# Mutating a nanobody against a YqcC-like protein

The target is a YqcC-like domain-containing protein from Pseudoalteromonas, or possibly one domain of it: MSYSITQLLTQLQGELANAGLWQDKPVAEHLLQSSQPFCVDTLRFEQWLQFVFIPIMRALIHARHPLPSAIALTPMAEVYWSGRYAQLHTVLKRIDITLGGGE

The starting binder is a 120-residue nanobody: EVQLVESGGRLVRTGGSLRLSCAASGLTNAFYVYSWFRQAPGKEREVVADIYSGLGSTWHADFVKGRFTISRDNAKNTVYLQMNSLKPEDTAVYYCARLDARGSDIFWHWGQGTQVTVSS

Modelled complex:
């Protein structure tokens, strides 16, 4: 079954919520201003997905702008969620494949 | 008010190099991407390269891949386009642009453009 990137972002949000990783409280704005990939110095991986990745991807789709490629979400999930959240690993792998990034 | 000012466009020879700069000021909103666009005479504006907020990655159009590199100096609020191995087909007005958010609204800010001319 083939999914659009829009459908995959919706799935990602739902799986973050199902896993208890989607938070209602916003993060401090300065934490979003990291110059490091994935904001690894300021955010947990699930916070980066919720407050950086999903919003940016949705904005780019709305603006009909080219999407980033080769983000490599799968390795990040392996590092931070090893042995946990199987459905999240699956969704992130599908996103990587759809954006032209590999395993 | 966000203002984007491009500089560095000039006449260069085929095979030459050039670095464009985009100085940003009035930065009161969150942003999603800084982009370089170009528009050659009689053609539609096309995206050349992107640098994304918080992703740690960039994107380059296939027609410039390996030759052009976008980068950002956060401390100076400046975005660059390093252009190598220039070809006559690269002749265009180059625009810096930024995709911003305000609440649920998203919108583009555009610079005035800088002319790049590549001679044979």
């Amino acid at each position: 079954m083939s999914y659009s990137i829009t459908q995959l972002l919706t799935q990602l949000q739902g799986e973050l919520a199902n896993a208890g990783l989607w938070q209602d409280k916003p993060v401090a704005e300065h934490l979003l201003q990291s110059s490091q990939p994935f904001c690894v110095d300021t955010l947990r991986f699930e916070q980066w997905l919720q407050f950086v990745f999903i919003p940016i991807m949705r904005a780019l789709i709305h603006a009909r702008h080219p999407l980033p490629s080769a983000i490599a979400l799968t390795p990040m999930a392996e590092v931070y969620w090893s042995g946990r959240y199987a459905q999240l690993h699956t969704v992130l792998k599908r996103i990587d494949i759809t954006l032209g990034g590999g395993e | 008010e966000v203002q984007l000012v491009e500089s560095g466009g000039r006449l260069v020879r085929t095979g030459g190099s050039l670095r464009l700069s985009c100085a940003a000021s009035g930065l009161t909103n969150a942003f999603y991407v800084y982009s370089w666009f170009r528009q050659a005479p009689g053609k539609e504006r096309e995206v050349v390269a992107d640098i994304y907020s918080g992703l740690g990655s960039t994107w380059h159009a296939d027609f410039v891949k390996g030759r052009f590199t976008i980068s950002r100096d956060n401390a100076k609020n400046t975005v660059y386009l390093q252009m190598n191995s220039l070809k006559p087909e690269d002749t265009a007005v180059y625009y810096c642009a930024r995709l911003d958010a305000r609440g649920s609204d998203i919108f583009w800010h555009w610079g005035q453009g800088t002319q790049v001319t590549v001679s044979s």

The site spans a helical stretch of the target, including W48, F53, I56, A59 and L60, and the loop that follows, with H65, P66 and P68. The nanobody meets this largely nonpolar surface with its binding loops, CDR1, CDR2 and CDR3, and part of its framework. Numbering runs sequentially along each chain, without an antibody scheme.

All structures and binding effects here are computed, and none has been checked by experiment. Each step mutates the best design so far, called the baseline, and is compared with it.

## What do S35->L and D50->N do?

The pair is predicted to be severely damaging, so the starting design stays. Binder S35 in CDR1 and D50 in CDR2 both hydrogen-bond to target H65. Leucine removes a hydroxyl and asparagine removes a charge, and the variant cannot be placed reliably on the target. Disturbing the histidine's polar surroundings is a plausible cause, though neither mutation is isolated.

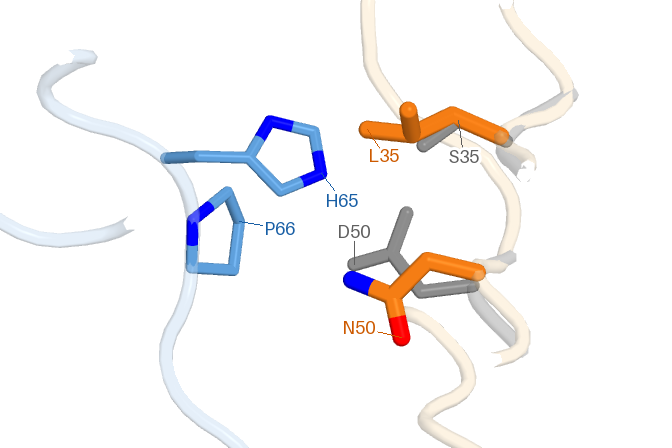
S35->L and D50->N, laid onto the earlier pose, with old side chains gray, new ones orange, and target H65 and P66 blue. Dashes in these pictures mark polar contacts in a single prediction; a bond that most other predictions lack is treated as absent in the text.

## How do N29->S and F31->L fare?

Predicted affinity increases, and both CDR1 mutations enter the baseline. F31 has no stable partner, whereas the smaller L31 rests against target V52, P55 and I56. Position 29 makes no lasting contact either way. Nearby, binder A30 gains target L32 and Q33, while binder Y32 lets go of I56 and A59. Leucine may fit the helix better, but the gain belongs to the pair.

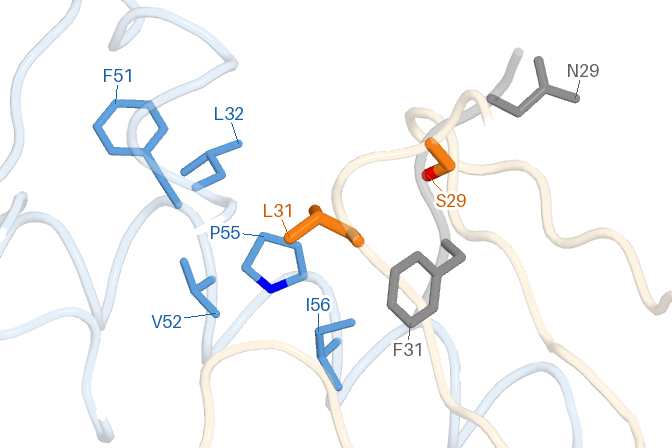
F31->L and N29->S, with target L32, V52, P55 and I56.

## What follows from Y52->M, L99->I, S104->K and I106->L?

The predicted effect is strongly negative, and the set is dropped. In the baseline, CDR2's Y52 lies against target L60 and P68 and hydrogen-bonds to the P66 backbone, a bond methionine cannot donate. In CDR3, I106 covers target A59, H62 and A63, while L99 and S104 only graze the helix. The variant has no dependable bound structure, so the lost tyrosine is only a suspect.

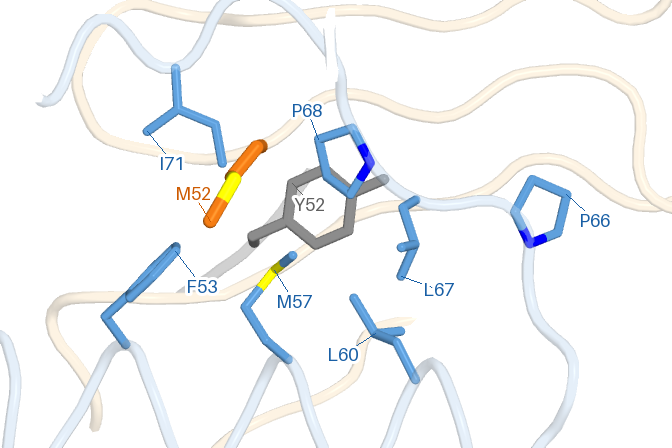
Y52->M, with target L60, P66, L67 and P68.

## What does L55->D change?

This mutation is expected to reduce affinity sharply, and leucine stays. L55 in CDR2 sits against the target's aromatic W48 and F53. With aspartate, no convincing binding arrangement emerges, probably because burying a charge among nonpolar rings strips away its water and offers little in return.

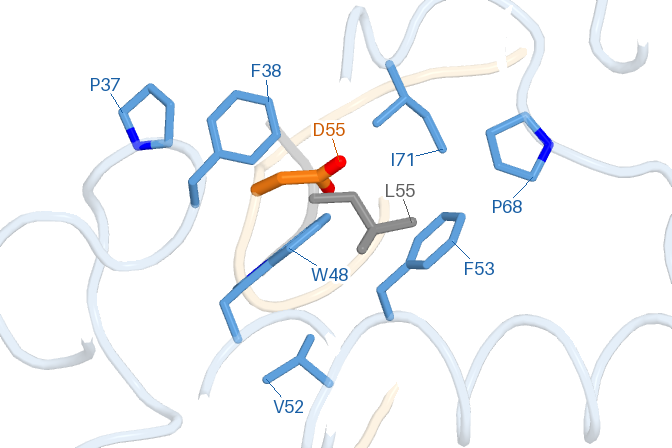
L55->D, with target F38, W48 and F53.

## Does G54->S make a difference?

It is predicted to be tolerated, without a gain, and is not kept. G54 in CDR2 hydrogen-bonds through its backbone to target W48. Serine preserves that link, adds a side-chain bond to W48 and pairs with the target's F38 backbone. Binder T58 also gains a backbone bond with target S69. The new bonds may merely replace those made with water.

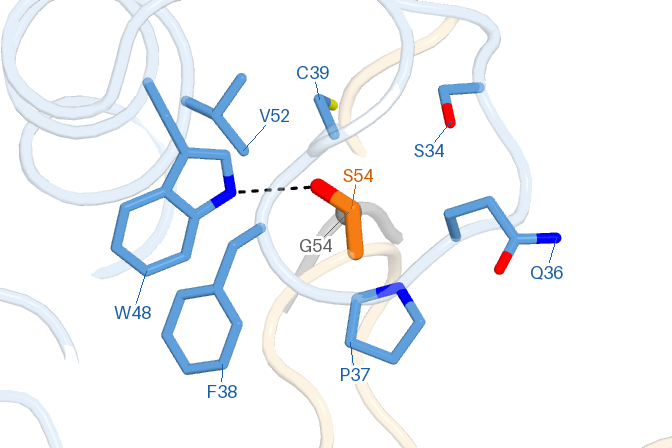
G54->S, with target P37, F38 and W48.

## What about Y52->I, L55->V, W59->M and I106->L?

Predicted affinity decreases steeply, leaving the baseline as it is. The CDR2 mutations shrink side chains that meet target L60 and P68 (from Y52), W48 and F53 (from L55) and P66 (from W59), while I106->L reshapes a CDR3 contact with the helix. The variant's placement is uncertain. Keeping these positions hydrophobic is apparently not enough, perhaps because size and the tyrosine hydroxyl also matter.

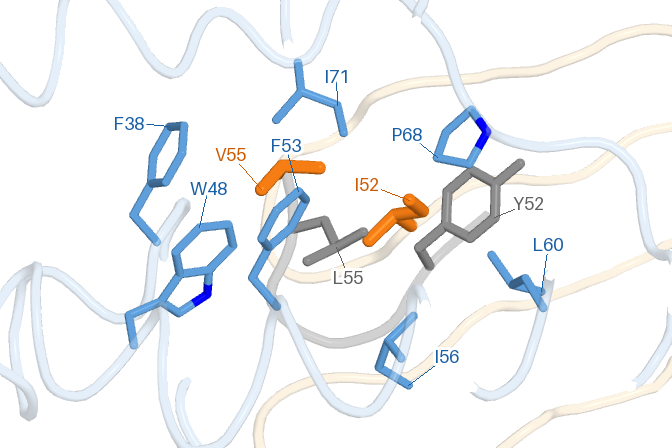
L55->V and Y52->I, with target W48, F53, L60 and P68.

## How do L31->D, G54->K, T58->D and L99->Y play out?

Together they are predicted to diminish binding and are discarded. In CDR2, K54 reaches target Q33, C39 and V52, and D58 forms backbone bonds with S69. CDR3's Y99 leans on target A59. However, D31 gives up leucine's hold on the helix, and binder A30 and V33 lose contacts too. Those losses may outweigh the additions, though no single mutation can be blamed.

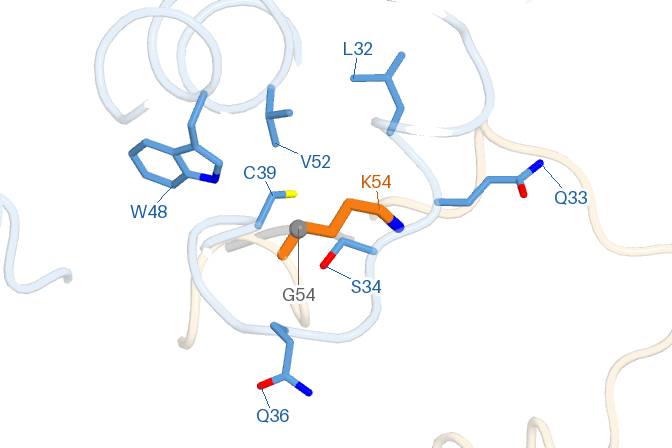
G54->K, with target Q33, C39, W48 and V52.

## What happens with S53->P?

Proline is predicted to be advantageous and joins the baseline. This CDR2 position hardly meets the target, brushing V52 and I56 as serine and P37 as proline. The changes lie elsewhere: binder A30 trades its packing against target L32 and Q33 for a backbone bond with L32 and contact with V52. Binder L55 gains target I56, while L31 loses target P55. Proline restricts the backbone, so it may help by shaping the loop.

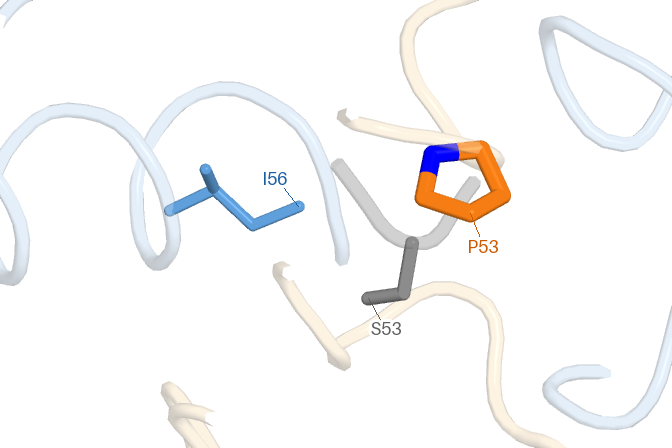
S53->P, with target I56.

## Where do S29->Y, V33->I, Y52->M and G54->F lead?

They are expected to reduce affinity greatly, and none is retained. In CDR1, Y29 gains target E29, L32 and Q33, and I33 adds I56. In CDR2, M52 still meets target L60 and P68 but lacks the bond to P66, and F54 exchanges backbone bonds with target F38 and W48 for nonpolar contacts. Binder S35 and S57 also lose hydrogen bonds. The extra bulk seems a poor substitute for that polar network.

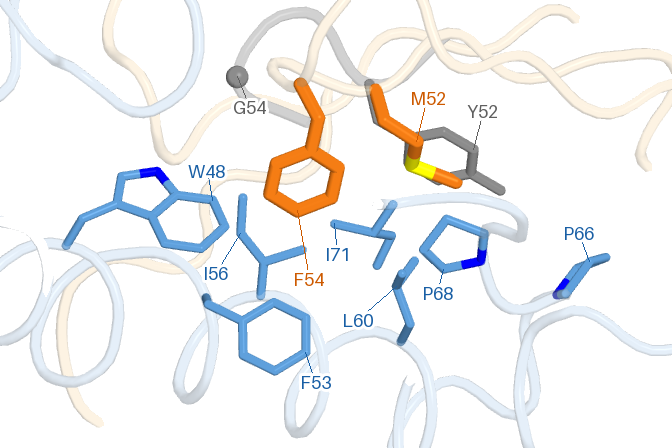
G54->F and Y52->M, with the old binder laid onto the new pose, beside target W48, I56, L60 and P66.

## What comes of G54->S, L55->F, S104->G and W108->P?

This combination is predicted to boost binding and becomes the baseline. F55 keeps leucine's contacts with target W48, F53, I56 and I71 and extends to M57 and P68, while the S54 side chain hydrogen-bonds to W48.

In CDR3, G104 skims the helix and P108 gives up tryptophan's contact with target H65. Binder L99 now meets that histidine, and D105 meets target H62, although binder S35 loses its bond to H65. Fuller packing by phenylalanine is an appealing explanation, but this step cannot separate it from the other changes.

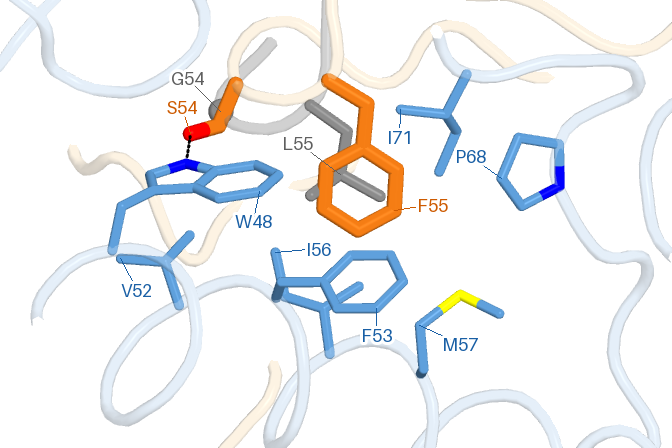
L55->F and G54->S, with target W48, F53, M57, P68 and I71.

## Do L31->I and G56->S matter?

The predicted effect is negative, so both are left behind. I31 adds target P55 to leucine's V52 and I56, and S56 in CDR2 settles against target P37. Meanwhile, binder A30 loses target L32 and V52, and framework N74 loses its bond to the target's S35 backbone. A branched isoleucine or the loss of a flexible glycine could shift the loops.

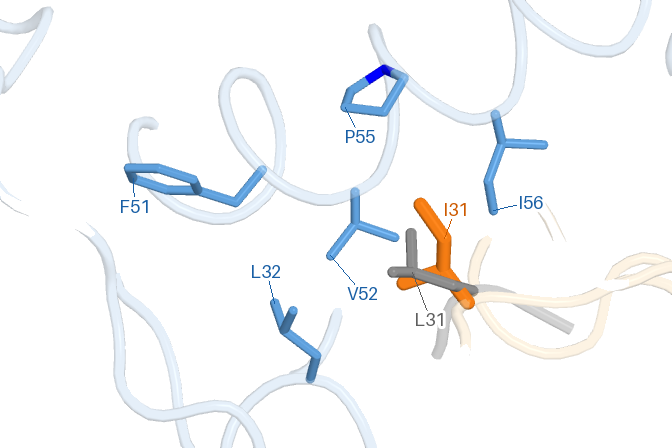
L31->I, with target V52, P55 and I56.

## How about L27->F, A30->G, S57->R and W59->V?

These are predicted to be highly damaging and are not adopted. In CDR1, F27 finds no lasting partner, and G30 swaps target L32 and V52 for a bond to E29. In CDR2, R57 reaches target I71, but V59 meets P68 in place of P66 and L67, and binder T58 loses its bonds with target S69. Both loops may be less well seated.

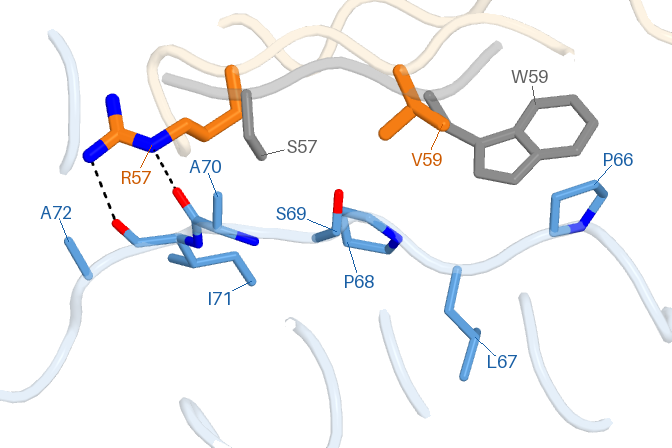
S57->R and W59->V, with the target loop from P66 to A72.

## What is the effect of L31->E, D50->S, S57->K and I106->A?

Predicted affinity holds about level, and the baseline stands. E31 leaves the target helix for L32, close to the like-charged E29, and A106 loses most of isoleucine's helix contacts. Yet S50 still hydrogen-bonds to target H65, binder S35 regains its own bond there, and K57 keeps the link to target A70. These bonds may offset the lost packing, and position 50 evidently can do without a charge in this setting.

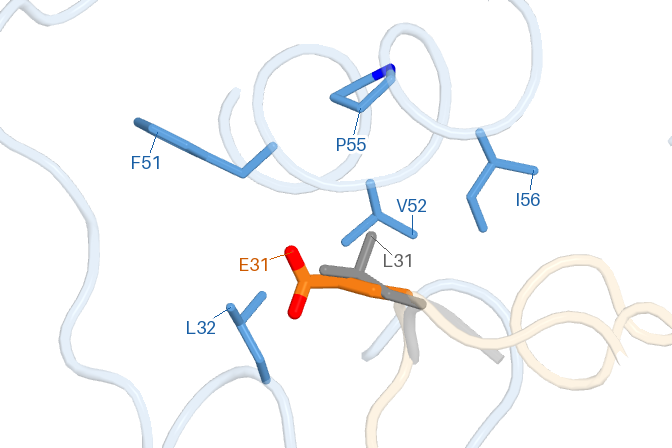
L31->E, with target L32, V52 and I56.

## Does S29->D shift anything?

The predicted effect is neutral, so serine remains. S29 only brushes target L32, Q33 and S34, whereas D29 and its neighbor A30 both rest against L32. This edge of CDR1 is probably exposed enough to keep a charge hydrated.

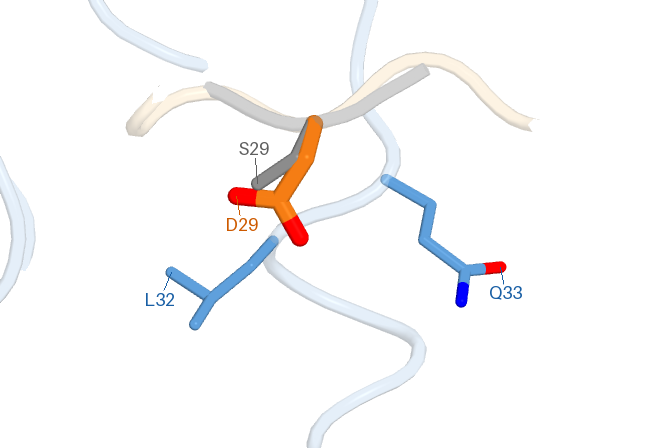
S29->D, with target L32 and Q33.

## How does F55->Y compare?

Tyrosine is predicted to diminish binding, and phenylalanine stays. Y55 touches the same target residues as F55 and adds hydrogen bonds to the backbone of F53 and M57, so the contacts alone do not explain the decline. Burying the hydroxyl in a snug, nonpolar pocket may cost more than those bonds repay.

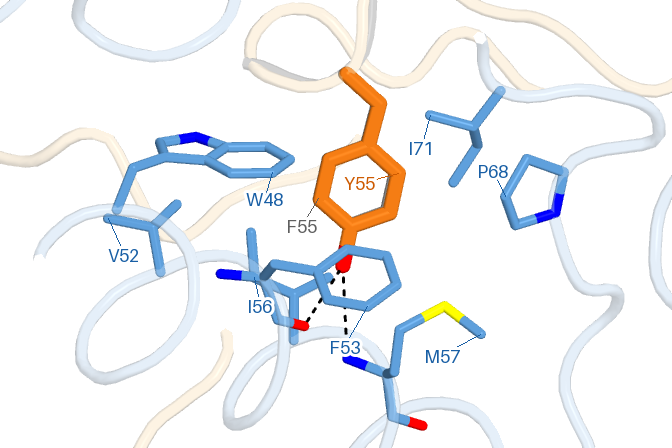
F55->Y, with target W48, F53, M57 and I71.

## What does L31->Y bring?

It is predicted to be tolerated but offers no advantage, and is not carried forward. Y31 keeps target I56, trades V52 for L32 and F51, and hydrogen-bonds to the F51 backbone. Binder R102 gains a salt bridge with target E29. This patch seems to accept more than one arrangement.

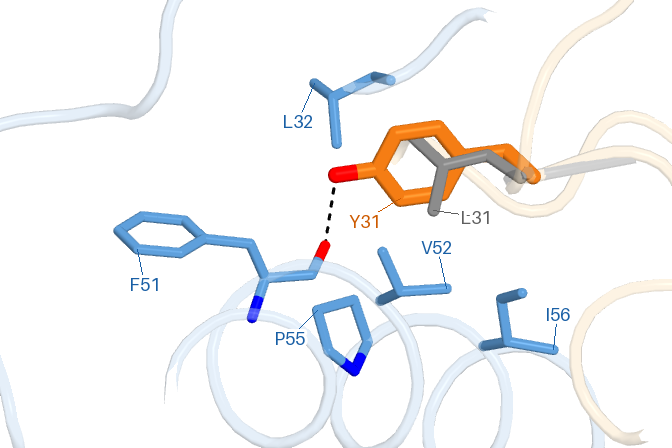
L31->Y, with target L32, F51 and I56.

## What do L27->N and F55->Y do together?

Predicted affinity decreases, and the pair is set aside. Position 27 in CDR1 only grazes target Q33 with either residue. Y55 again bonds to the target backbone at F53 and M57, and binder R102 pairs with target E29. Since F55->Y is unfavorable alone, it is the likelier cause.

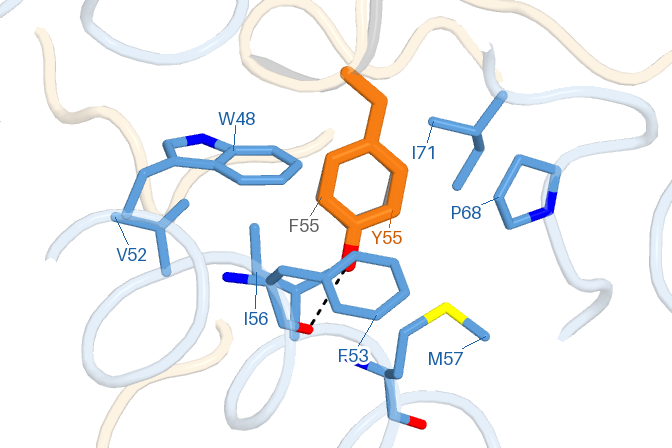
F55->Y, with target F53, I56, M57 and P68.

## How do S54->A and F55->L turn out?

Binding is expected to stay much the same, and the baseline is unchanged. A54 lacks the hydroxyl but makes backbone bonds with target F38 and W48. L55 gives up target M57 and P68, while binder A30, R72 and R102 find new polar partners. Those may compensate, but the result cautions against crediting phenylalanine alone for the earlier gain.

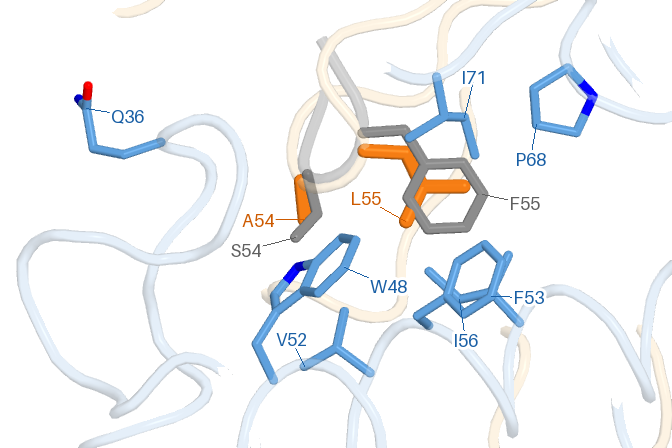
F55->L and S54->A, with target W48, F53, P68 and I71.

## What changes with T28->P and I106->L?

The pair is predicted to be tolerated, with no clear benefit, and is not kept. P28 in CDR1 stays at the fringe of the target's L32 to S35 loop. L106 preserves contact with target A59, L60 and A63 and adds H65, while binder D105 loses target H62. Either aliphatic side chain appears to suit this face of the helix.

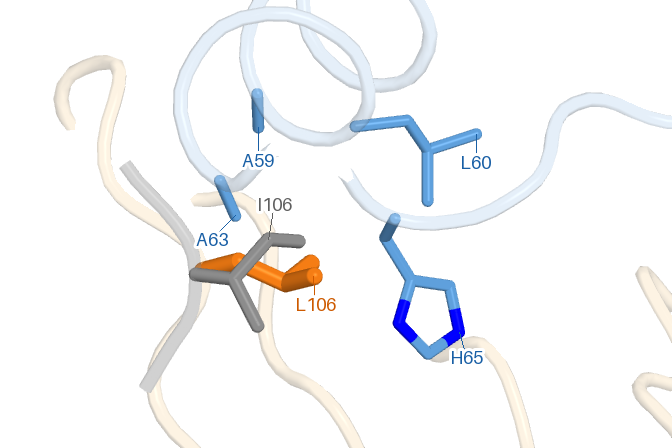
I106->L, with target A59, L60, A63 and H65.

## The design with N29->S, F31->L, S53->P, G54->S, L55->F, S104->G and W108->P

The best design overall is predicted to bind far better than the starting nanobody: EVQLVESGGRLVRTGGSLRLSCAASGLTSALYVYSWFRQAPGKEREVVADIYPSFGSTWHADFVKGRFTISRDNAKNTVYLQMNSLKPEDTAVYYCARLDARGGDIFPHWGQGTQVTVSS

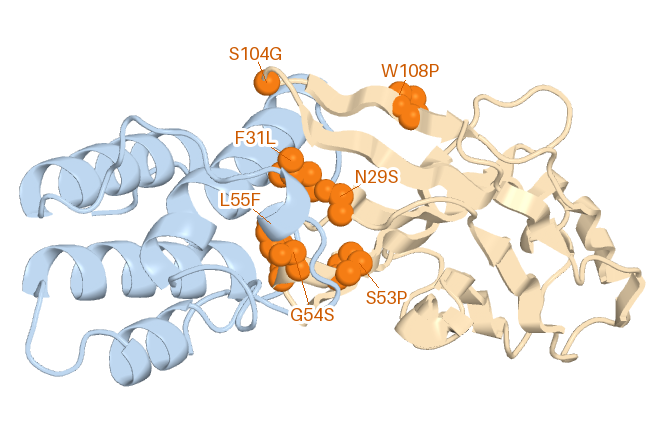
The final complex, with the target pale blue, the binder pale orange and side chains that differ from the start as orange spheres.

## What this target wants from a binder

The predictions favor an interface centered on CDR2. Binder position 55 suits phenylalanine or leucine in the pocket around target W48, F53, I56 and I71. Tyrosine is disfavored there, and aspartate strongly so. Proline is favored at 53, and a small residue at 54 preserves backbone bonding to target F38. Binder Y52 and W59 are worth keeping against the target's P66 to P68 loop: every variant replacing either fares far worse, though always alongside other mutations.

Around target H65, the models favor a hydrogen-bonding partner at binder position 50, with aspartate or serine accommodated, and argue against combining S35->L with D50->N. Isoleucine or leucine at 106 covers the nearby helix, although alanine is tolerated in one combination. In CDR1, leucine or tyrosine serves at 31, and A30 supplies a backbone link to target L32.

Above all, the predictions favor keeping the pocket's occupant nonpolar and the loops' backbone bonds intact. Extra bulk or added hydrogen bonds do not by themselves raise predicted affinity.